Target, a tail assembly chaperone protein (possibly one domain of it): MSNLSAFLHPVTAHEEKEIVISDRFRDEAGNPVPFKIRALTQEENDALIKQSTRRVKVNGQPTEQLDSVDFSRRLVVAATVEPDFKNSELCQAYGVLDPLQVPGKMLFSGEYSKLLQAINDLSGFGGAEDEVKN

Starting binder, a nanobody: QVQLQESGGGLEQPGGSLRLSCATSGVTFDPIEIGWYRQAPGKQRELVATFLISNWKIYADFVEGRFTISRDNAKNTVYLQMNGLRPEDTAVYYCHAELGRFTGDDYEHYWGQGTQVTVSS

Predicted starting complex, target first:
């Protein structure tokens, strides 16, 4: 038997994670409700990069520059399973038409940063393994 | 004030390797983006590889697995390991950083002076 089965049925425990981003979101029993986040595939990541890349001029030089803010918004919306930021009732509650604006209106700056870091860590970009040793 | 200083460029043969370094200095170094762009003569400056959100790595399609971005936070230095060099990789390579908050409108962009990479044909 080849190892093909391992690639057909990867361990799914690394695809989603629950994390309490803030104590402000509580269920009926008063317990904090966690966010559910997921890892992105390379294909999804490439699509977000493409959607967030702009042609600009930097000191008169034509540049294809990644819009980091736009990328982070798209990443948060794409990688967050619960809450679903694309939900129309949620968008309505925060007074926006564009789901990309919901996280920034919902979350305090520290909460937003915590969510982004958790998404990054889940997708296997922990960084320590990629640091230059010596 | 934040400063970026590239080094490690030079002349190489096709298939060769170079390692670029970007030394950073400043009061606070916690960029939302830091990485590498390049510009060949007569061409648009383009992304090569970058770190977003501390650890999210992005590589341009043309890299094709040949380049690896890495960092040493203790030395405030970001590296680009360039393997399998081709003549089309000839360009000035620039370090770029963006500081600021994801939830604000005001982002500070910093560019180095560039380091020349030349791959002989």
């Amino acid at each position: 038997m080849s190892n093909l089965s391992a690639f057909l049925h990867p361990v799914t425990a690394h695809e989603e994670k629950e994390i309490v981003i803030s104590d402000r979101f509580r269920d009926e029993a008063g317990n904090p409700v966690p966010f559910k986040i997921r890892a992105l595939t390379q294909e999804e990541n490439d699509a977000l990069i493409k959607q967030s890349t702009r042609r600009v001029k930097v000191n008169g030089q034509p540049t294809e520059q990644l819009d980091s803010v736009d990328f982070s918004r798209r990443l948060v919306v794409a990688a967050t399973v619960e809450p679903d930021f694309k939900n129309s009732e949620l968008c309505q509650a925060y007074g926006v038409l564009d789901p990309l604006q919901v996280p920034g209106k919902m979350l305090f700056s520290g909460e937003y940063s915590k969510l982004l870091q958790a998404i990054n860590d889940l997708s296997g970009f922990g960084g320590a393994e990629d640091e230059v040793k010596n | 004030q934040v400063q970026l200083q590239e080094s490690g460029g030079g002349l190489e043969q096709p298939g060769g390797s170079l390692r670029l370094s970007c030394a950073t200095s400043g009061v606070t170094f916690d960029p939302i983006e830091i990485g590498w762009y390049r510009q060949a003569p007569g061409k648009q400056r383009e992304l090569v590889a970058t770190f977003l959100i501390s650890n999210w790595k992005i590589y341009a399609d043309f890299v094709e697995g040949r380049f690896t971005i890495s960092r040493d936070n203790a030395k405030n230095t970001v590296y680009l390991q360039m393997n399998g060099l081709r003549p089309e990789d000839t360009a000035v390579y620039y370090c770029h950083a963006e500081l600021g908050r994801f939830t604000g409108d005001d982002y500070e962009h910093y560019w180095g002076q560039g380091t020349q990479v030349t791959v002989s044909s």

The site spans a target strand around Pro62 to Leu66, the helix that follows with Ser68, Val69 and Phe71, nearby helices bearing Ile49, Tyr112 and Leu116, and a tail that includes Asp130. Numbering is sequential along each chain, with no antibody scheme. All structures and effects on binding here are computed, not measured. Each candidate makes two swaps in the binder and is compared with the working design, the best so far.

What do I32L and E33Q do in CDR1?

Predicted affinity increases, and this becomes the working design. Both old side chains only grazed target Ser68. Leu32 stays peripheral, but Gln33 packs against target Leu66 and Ser68 and hydrogen-bonds to the Leu66 backbone. Its amide can donate a hydrogen bond where glutamate cannot, which may explain the gain.

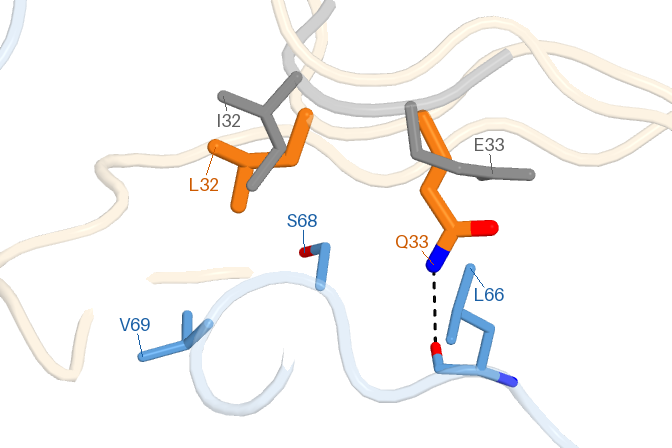
E33Q and I32L beside target Leu66, Ser68 and Val69, with old side chains gray, new ones orange and target residues blue. Throughout, dashed lines are the polar contacts of just the one model drawn; the text follows the consensus of the predictions, so the two can differ.

How does L32F fare with I53P in CDR2?

The candidate scores about level, so the working design stays. Phe32 turns a light touch on target Val69 into packing, while Pro53 gives up isoleucine's contact with target Leu116. Gain and loss may cancel.

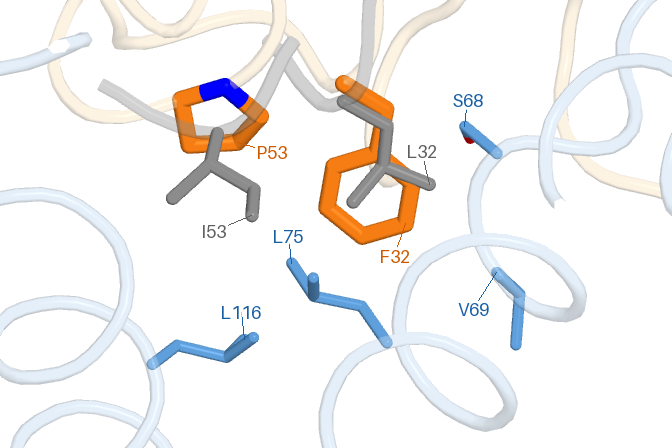
L32F and I53P with target Ser68, Val69, Leu75 and Leu116.

What about L32W with I58M in CDR2?

It scores far below the working design. Leu32 brushed target Ser68 and Val69, and binder Ile58 rested against target Ile49. No reliable pose emerges after the swaps, so crowding by tryptophan is only a guess.

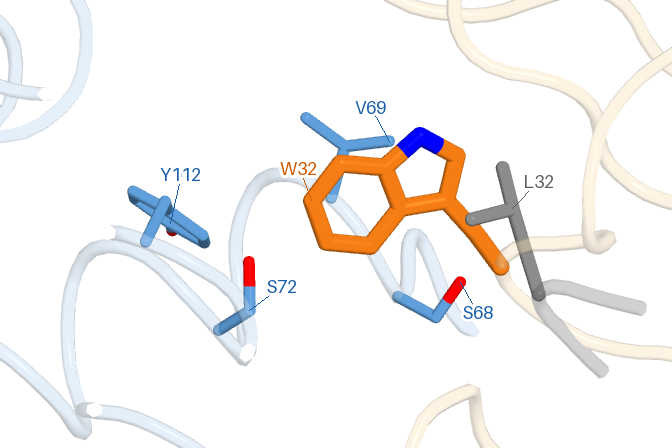
L32W with target Ser68, Val69, Ser72 and Tyr112.

What follows from L32I and the CDR2 swap F51L?

The result is a poorer predicted binder. Ile32 packs on target Val69, and Leu51 loses phenylalanine's faint contact with target Asp130. Binder Gln33 also lets go of target Leu66, perhaps outweighing new contacts elsewhere.

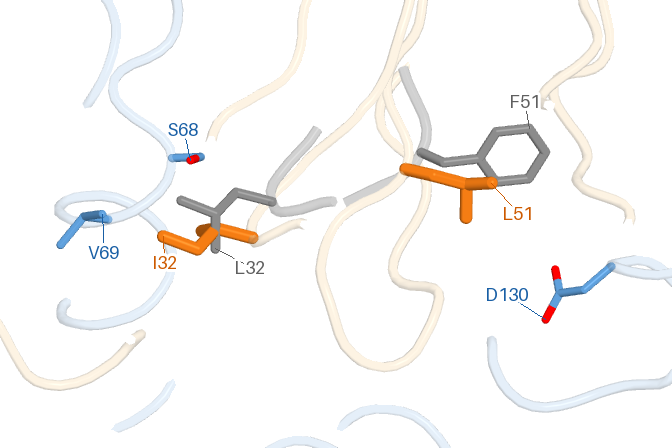
L32I and F51L with target Ser68, Val69 and Asp130.

How does T50F in CDR2 combine with F102L in CDR3?

Predicted affinity is essentially unchanged, and neither swap is kept. Position 50 trades a brush with target Leu66 for one with Ser68. Leu102 still meets target Ser68 and Ser72 but no longer Leu116, and binder Gln33 loses its contacts. These losses do not explain the level outcome.

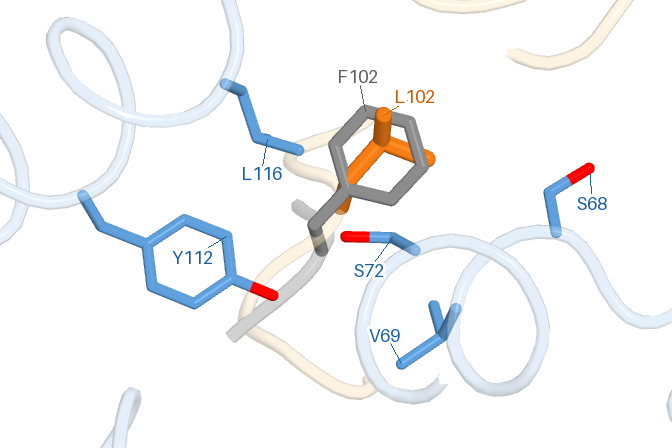
F102L with target Ser68, Val69, Ser72, Tyr112 and Leu116.

What happens with F102Y and T103W, neighbours in CDR3?

This candidate scores above the working design and replaces it. Tyr102 keeps phenylalanine's contacts and adds target Tyr112. Trp103 packs on that tyrosine as threonine did, and also reaches target Ser109 with packing and a hydrogen bond. Broad rings with polar groups seem to suit this partly aromatic, partly polar surface.

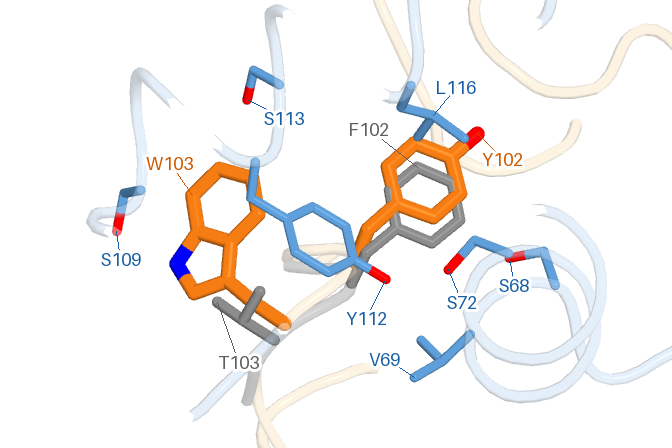
F102Y and T103W with target Ser72, Ser109, Tyr112 and Leu116.

Where do L52I in CDR2 and Y107T in CDR3 lead?

They give a better predicted binder, and both are carried forward. Ile52 meets the same target residues as leucine: Leu66, Ser68 and Phe71. Thr107 gives up tyrosine's hydrogen bond to target Asp67 and only skims Val69. The benefit may be indirect, since binder Leu32 now packs on target Ser68 and Gln33 hydrogen-bonds to it.

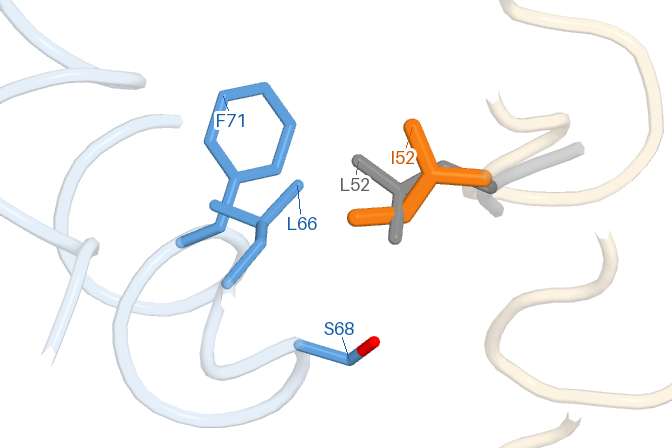
L52I with target Leu66, Ser68 and Phe71.

What is the effect of Q33M with E98V in CDR3?

Predicted affinity decreases. Binder Gln33 hydrogen-bonded to target Leu66 and Ser68, and Glu98 to both the side chain and backbone of Ser68. Met33 offers only packing, and Val98 hardly reaches the serine. Losing those bonds probably costs more than is gained by removing glutamate's charge from beside target Asp67.

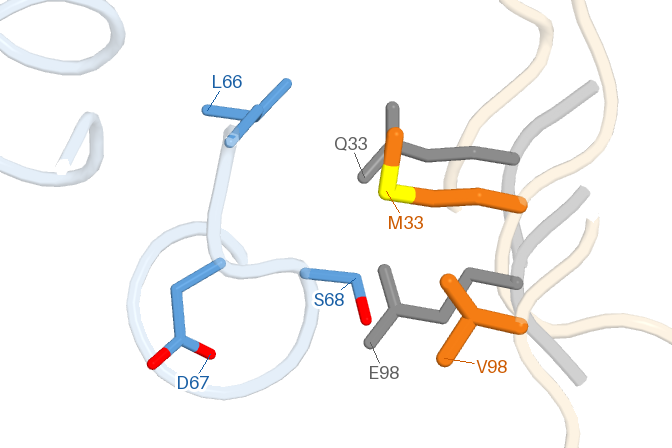
Q33M and E98V with target Leu66, Asp67 and Ser68.

How do L32V and I52L compare?

Together they score below the working design. The shorter Val32 only grazes target Ser68, and Leu52 keeps target Leu66 and Phe71 but leaves the serine. Binder Gln33 loses its hydrogen bond there too, suggesting that a looser fit around Ser68 is the cost.

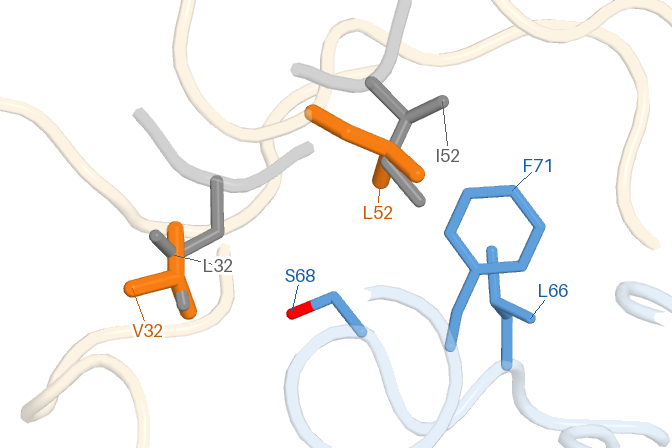
I52L and L32V with target Leu66, Ser68 and Phe71.

What comes of I58H and E98Y?

Predicted affinity decreases sharply. The swaps replace an aliphatic contact with target Ile49 and Phe71 and a hydrogen-bonding partner of target Ser68. The candidate has no dependable pose to show which matters more.

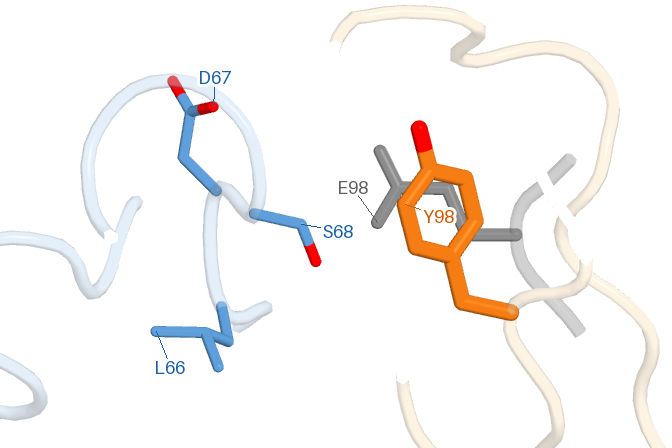
E98Y with target Leu66, Asp67 and Ser68.

And L32G with T50Y?

This is a much poorer predicted binder. Gly32 has no side chain to pack on target Ser68, and Tyr50 loses threonine's slight touch on target Leu66. Binder Gln33 loses both hydrogen bonds, perhaps because glycine makes CDR1 more flexible.

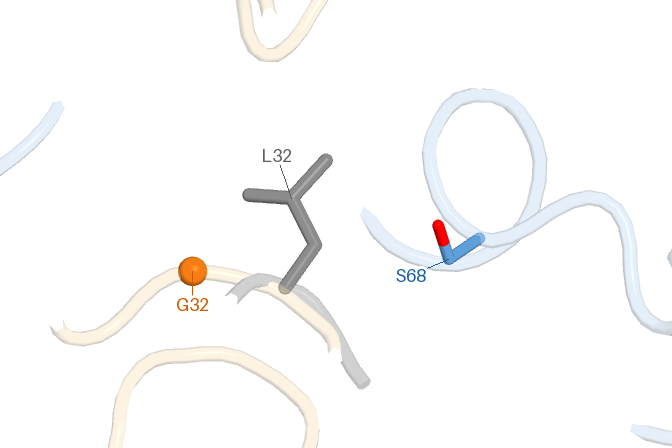
L32G with target Ser68.

What do Q33R and I58T bring?

The pair scores far below the working design, and its placement is uncertain. Arginine is longer than the glutamine that bonded to target Leu66 and Ser68, while threonine offers less hydrophobic surface to target Ile49 and Phe71. Either could be responsible.

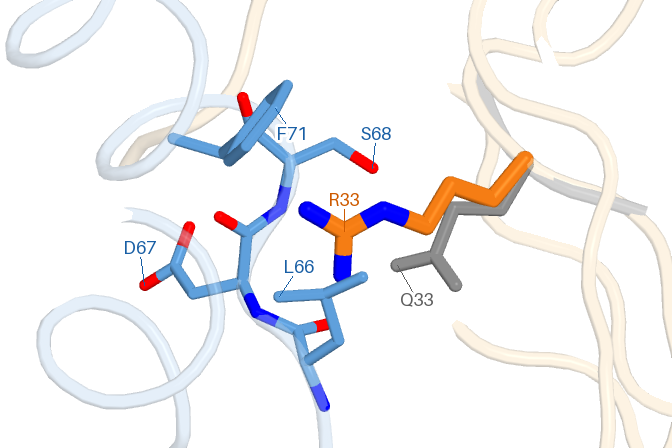
Q33R laid onto the working design's pose, with target Leu66, Asp67, Ser68 and Phe71.

How does CDR3 respond to Y102R and H109L?

Predicted affinity decreases. Arg102 hydrogen-bonds to target Ser113 but abandons tyrosine's packing on Ser72 and Leu116. Leu109 cannot reproduce histidine's hydrogen bond to target Gln65 and only brushes it. The new bonds, including one from binder His96 to that glutamine, apparently do not compensate.

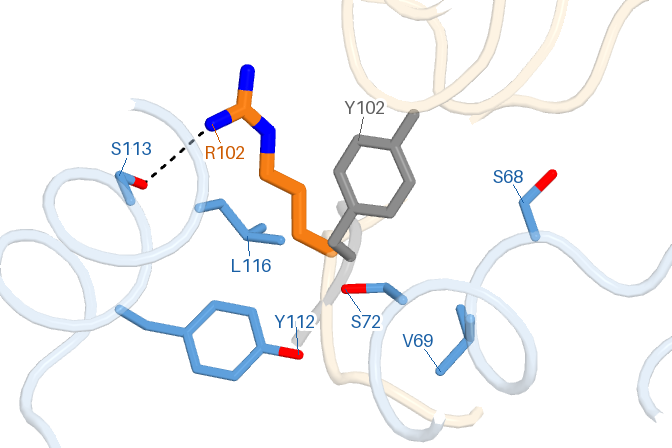
Y102R with target Ser72, Tyr112, Ser113 and Leu116.

What results when I53H accompanies E98Y?

The candidate is a far poorer predicted binder. His53 keeps target Leu116 and exchanges packing on Phe71 for a hydrogen bond to Ser72. Tyr98 loses glutamate's bonds to target Ser68. Both candidates containing Tyr98 fall steeply, which casts suspicion on it without isolating it.

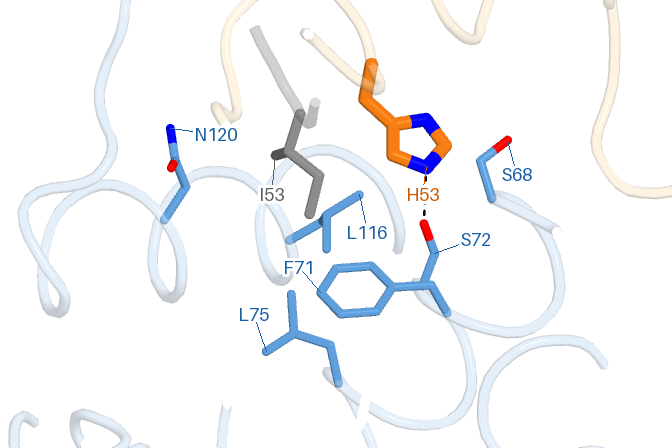
I53H with target Phe71, Ser72 and Leu116.

What about I52W and N55D, both in CDR2?

They score far below the working design and yield no trustworthy pose. Tryptophan may be too large for isoleucine's place among target Leu66, Ser68 and Phe71. Binder Asn55 lay near target Asp130 and Glu131, which could repel an aspartate.

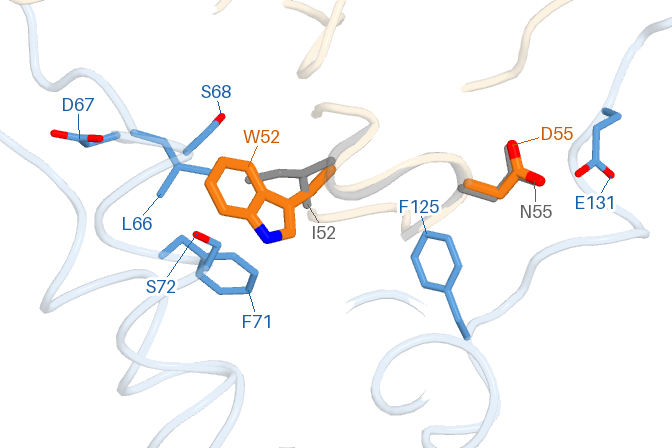
I52W and N55D laid onto the working design's pose, with target Leu66, Ser68, Phe71 and Glu131.

What do E98P and G104A do in CDR3?

Predicted affinity decreases greatly. The pose shifts, and Pro98 packs on target Val69 in place of glutamate's bonds to Ser68. Ala104 forms a backbone hydrogen bond to target Arg73, which glycine only grazed, but binder Gln33 leaves target Leu66. Both swaps restrict the backbone and may reshape the loop.

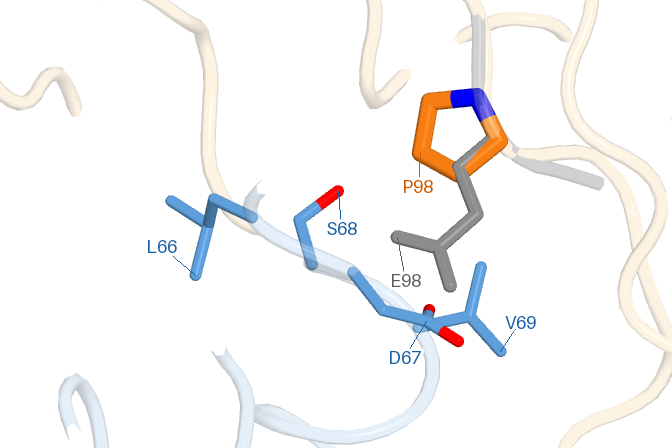
E98P with target Leu66, Asp67, Ser68 and Val69, the old binder laid onto the new pose.

How does N55K fare with H109G?

It scores below the working design. Lys55, like asparagine, only skims the target and forms no salt bridge with the acidic tail. Gly109 loses all of histidine's contact with target Gln65, and binder Glu98 loosens on target Ser68. These losses are the likelier cause.

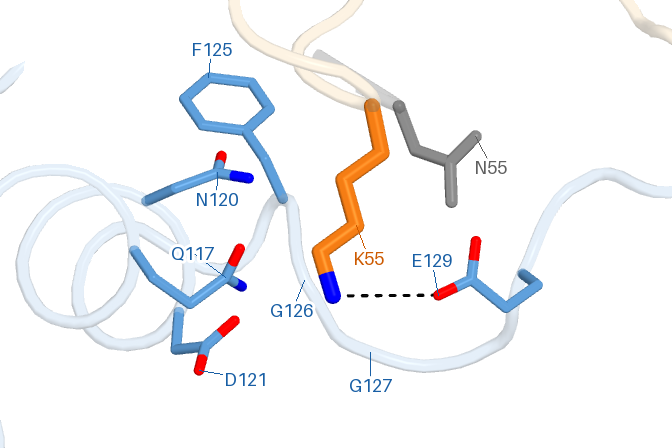
N55K with target Asn120, Phe125, Gly126 and Glu129.

What is the outcome of I52L with W103Y?

They make a poorer predicted binder. Leu52 retains target Ser68 and Phe71 but loses Leu66, while Tyr103 packs on target Ser109 instead of Tyr112. As with the earlier return to Leu52, binder Gln33 loses its bond to Ser68, hinting that isoleucine's shape supports its neighbours.

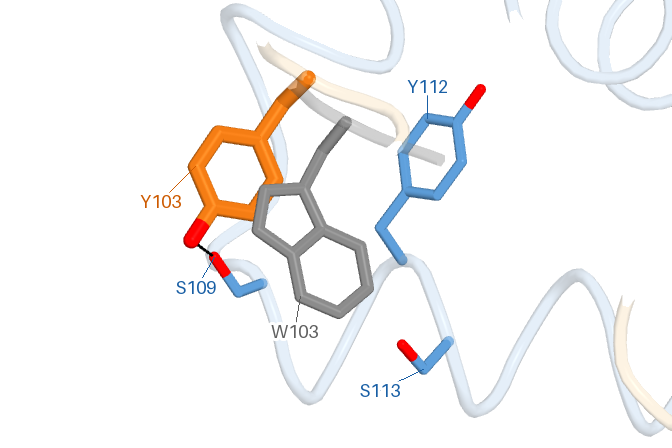
W103Y with target Ser109, Tyr112 and Ser113.

The best design carries I32L, E33Q, L52I, F102Y, T103W and Y107T. It scores far above the start, with a moderately confident predicted interface.

Its sequence: QVQLQESGGGLEQPGGSLRLSCATSGVTFDPLQIGWYRQAPGKQRELVATFIISNWKIYADFVEGRFTISRDNAKNTVYLQMNGLRPEDTAVYYCHAELGRYWGDDTEHYWGQGTQVTVSS

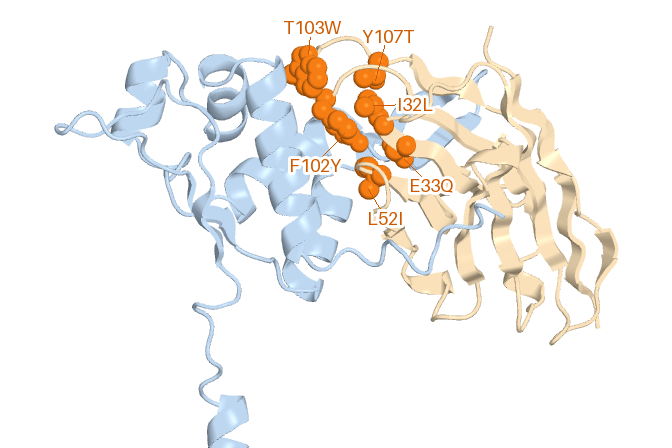
The final complex, target pale blue and binder pale orange, with changed side chains as orange spheres.

What does this target want from a binder?

The predictions favor close, polar contact around target Leu66 and Ser68: binder Gln33 and Glu98 supply hydrogen bonds, with medium-sized aliphatic Leu32 and Ile52 packed alongside. They also favor aromatic Tyr102 and Trp103 against target Leu116 and Tyr112, aliphatic Ile58 against target Ile49 and Phe71, and a hydrogen-bonding His109 at target Gln65.

Several untested binder positions also carry the modelled interface. Tyr37 and Arg45 bond to the target strand's backbone, Trp56 packs among target Leu75, Asn120 and Phe125, and Lys57 and Asp105 form salt bridges with target Asp130 and Arg73, respectively.

Because swaps came in pairs, individual effects remain inferences. Still, the predictions argue against glycine or tryptophan at binder position 32, tryptophan at 52, replacing Ile58, and giving up the hydrogen bonds of Glu98 or His109.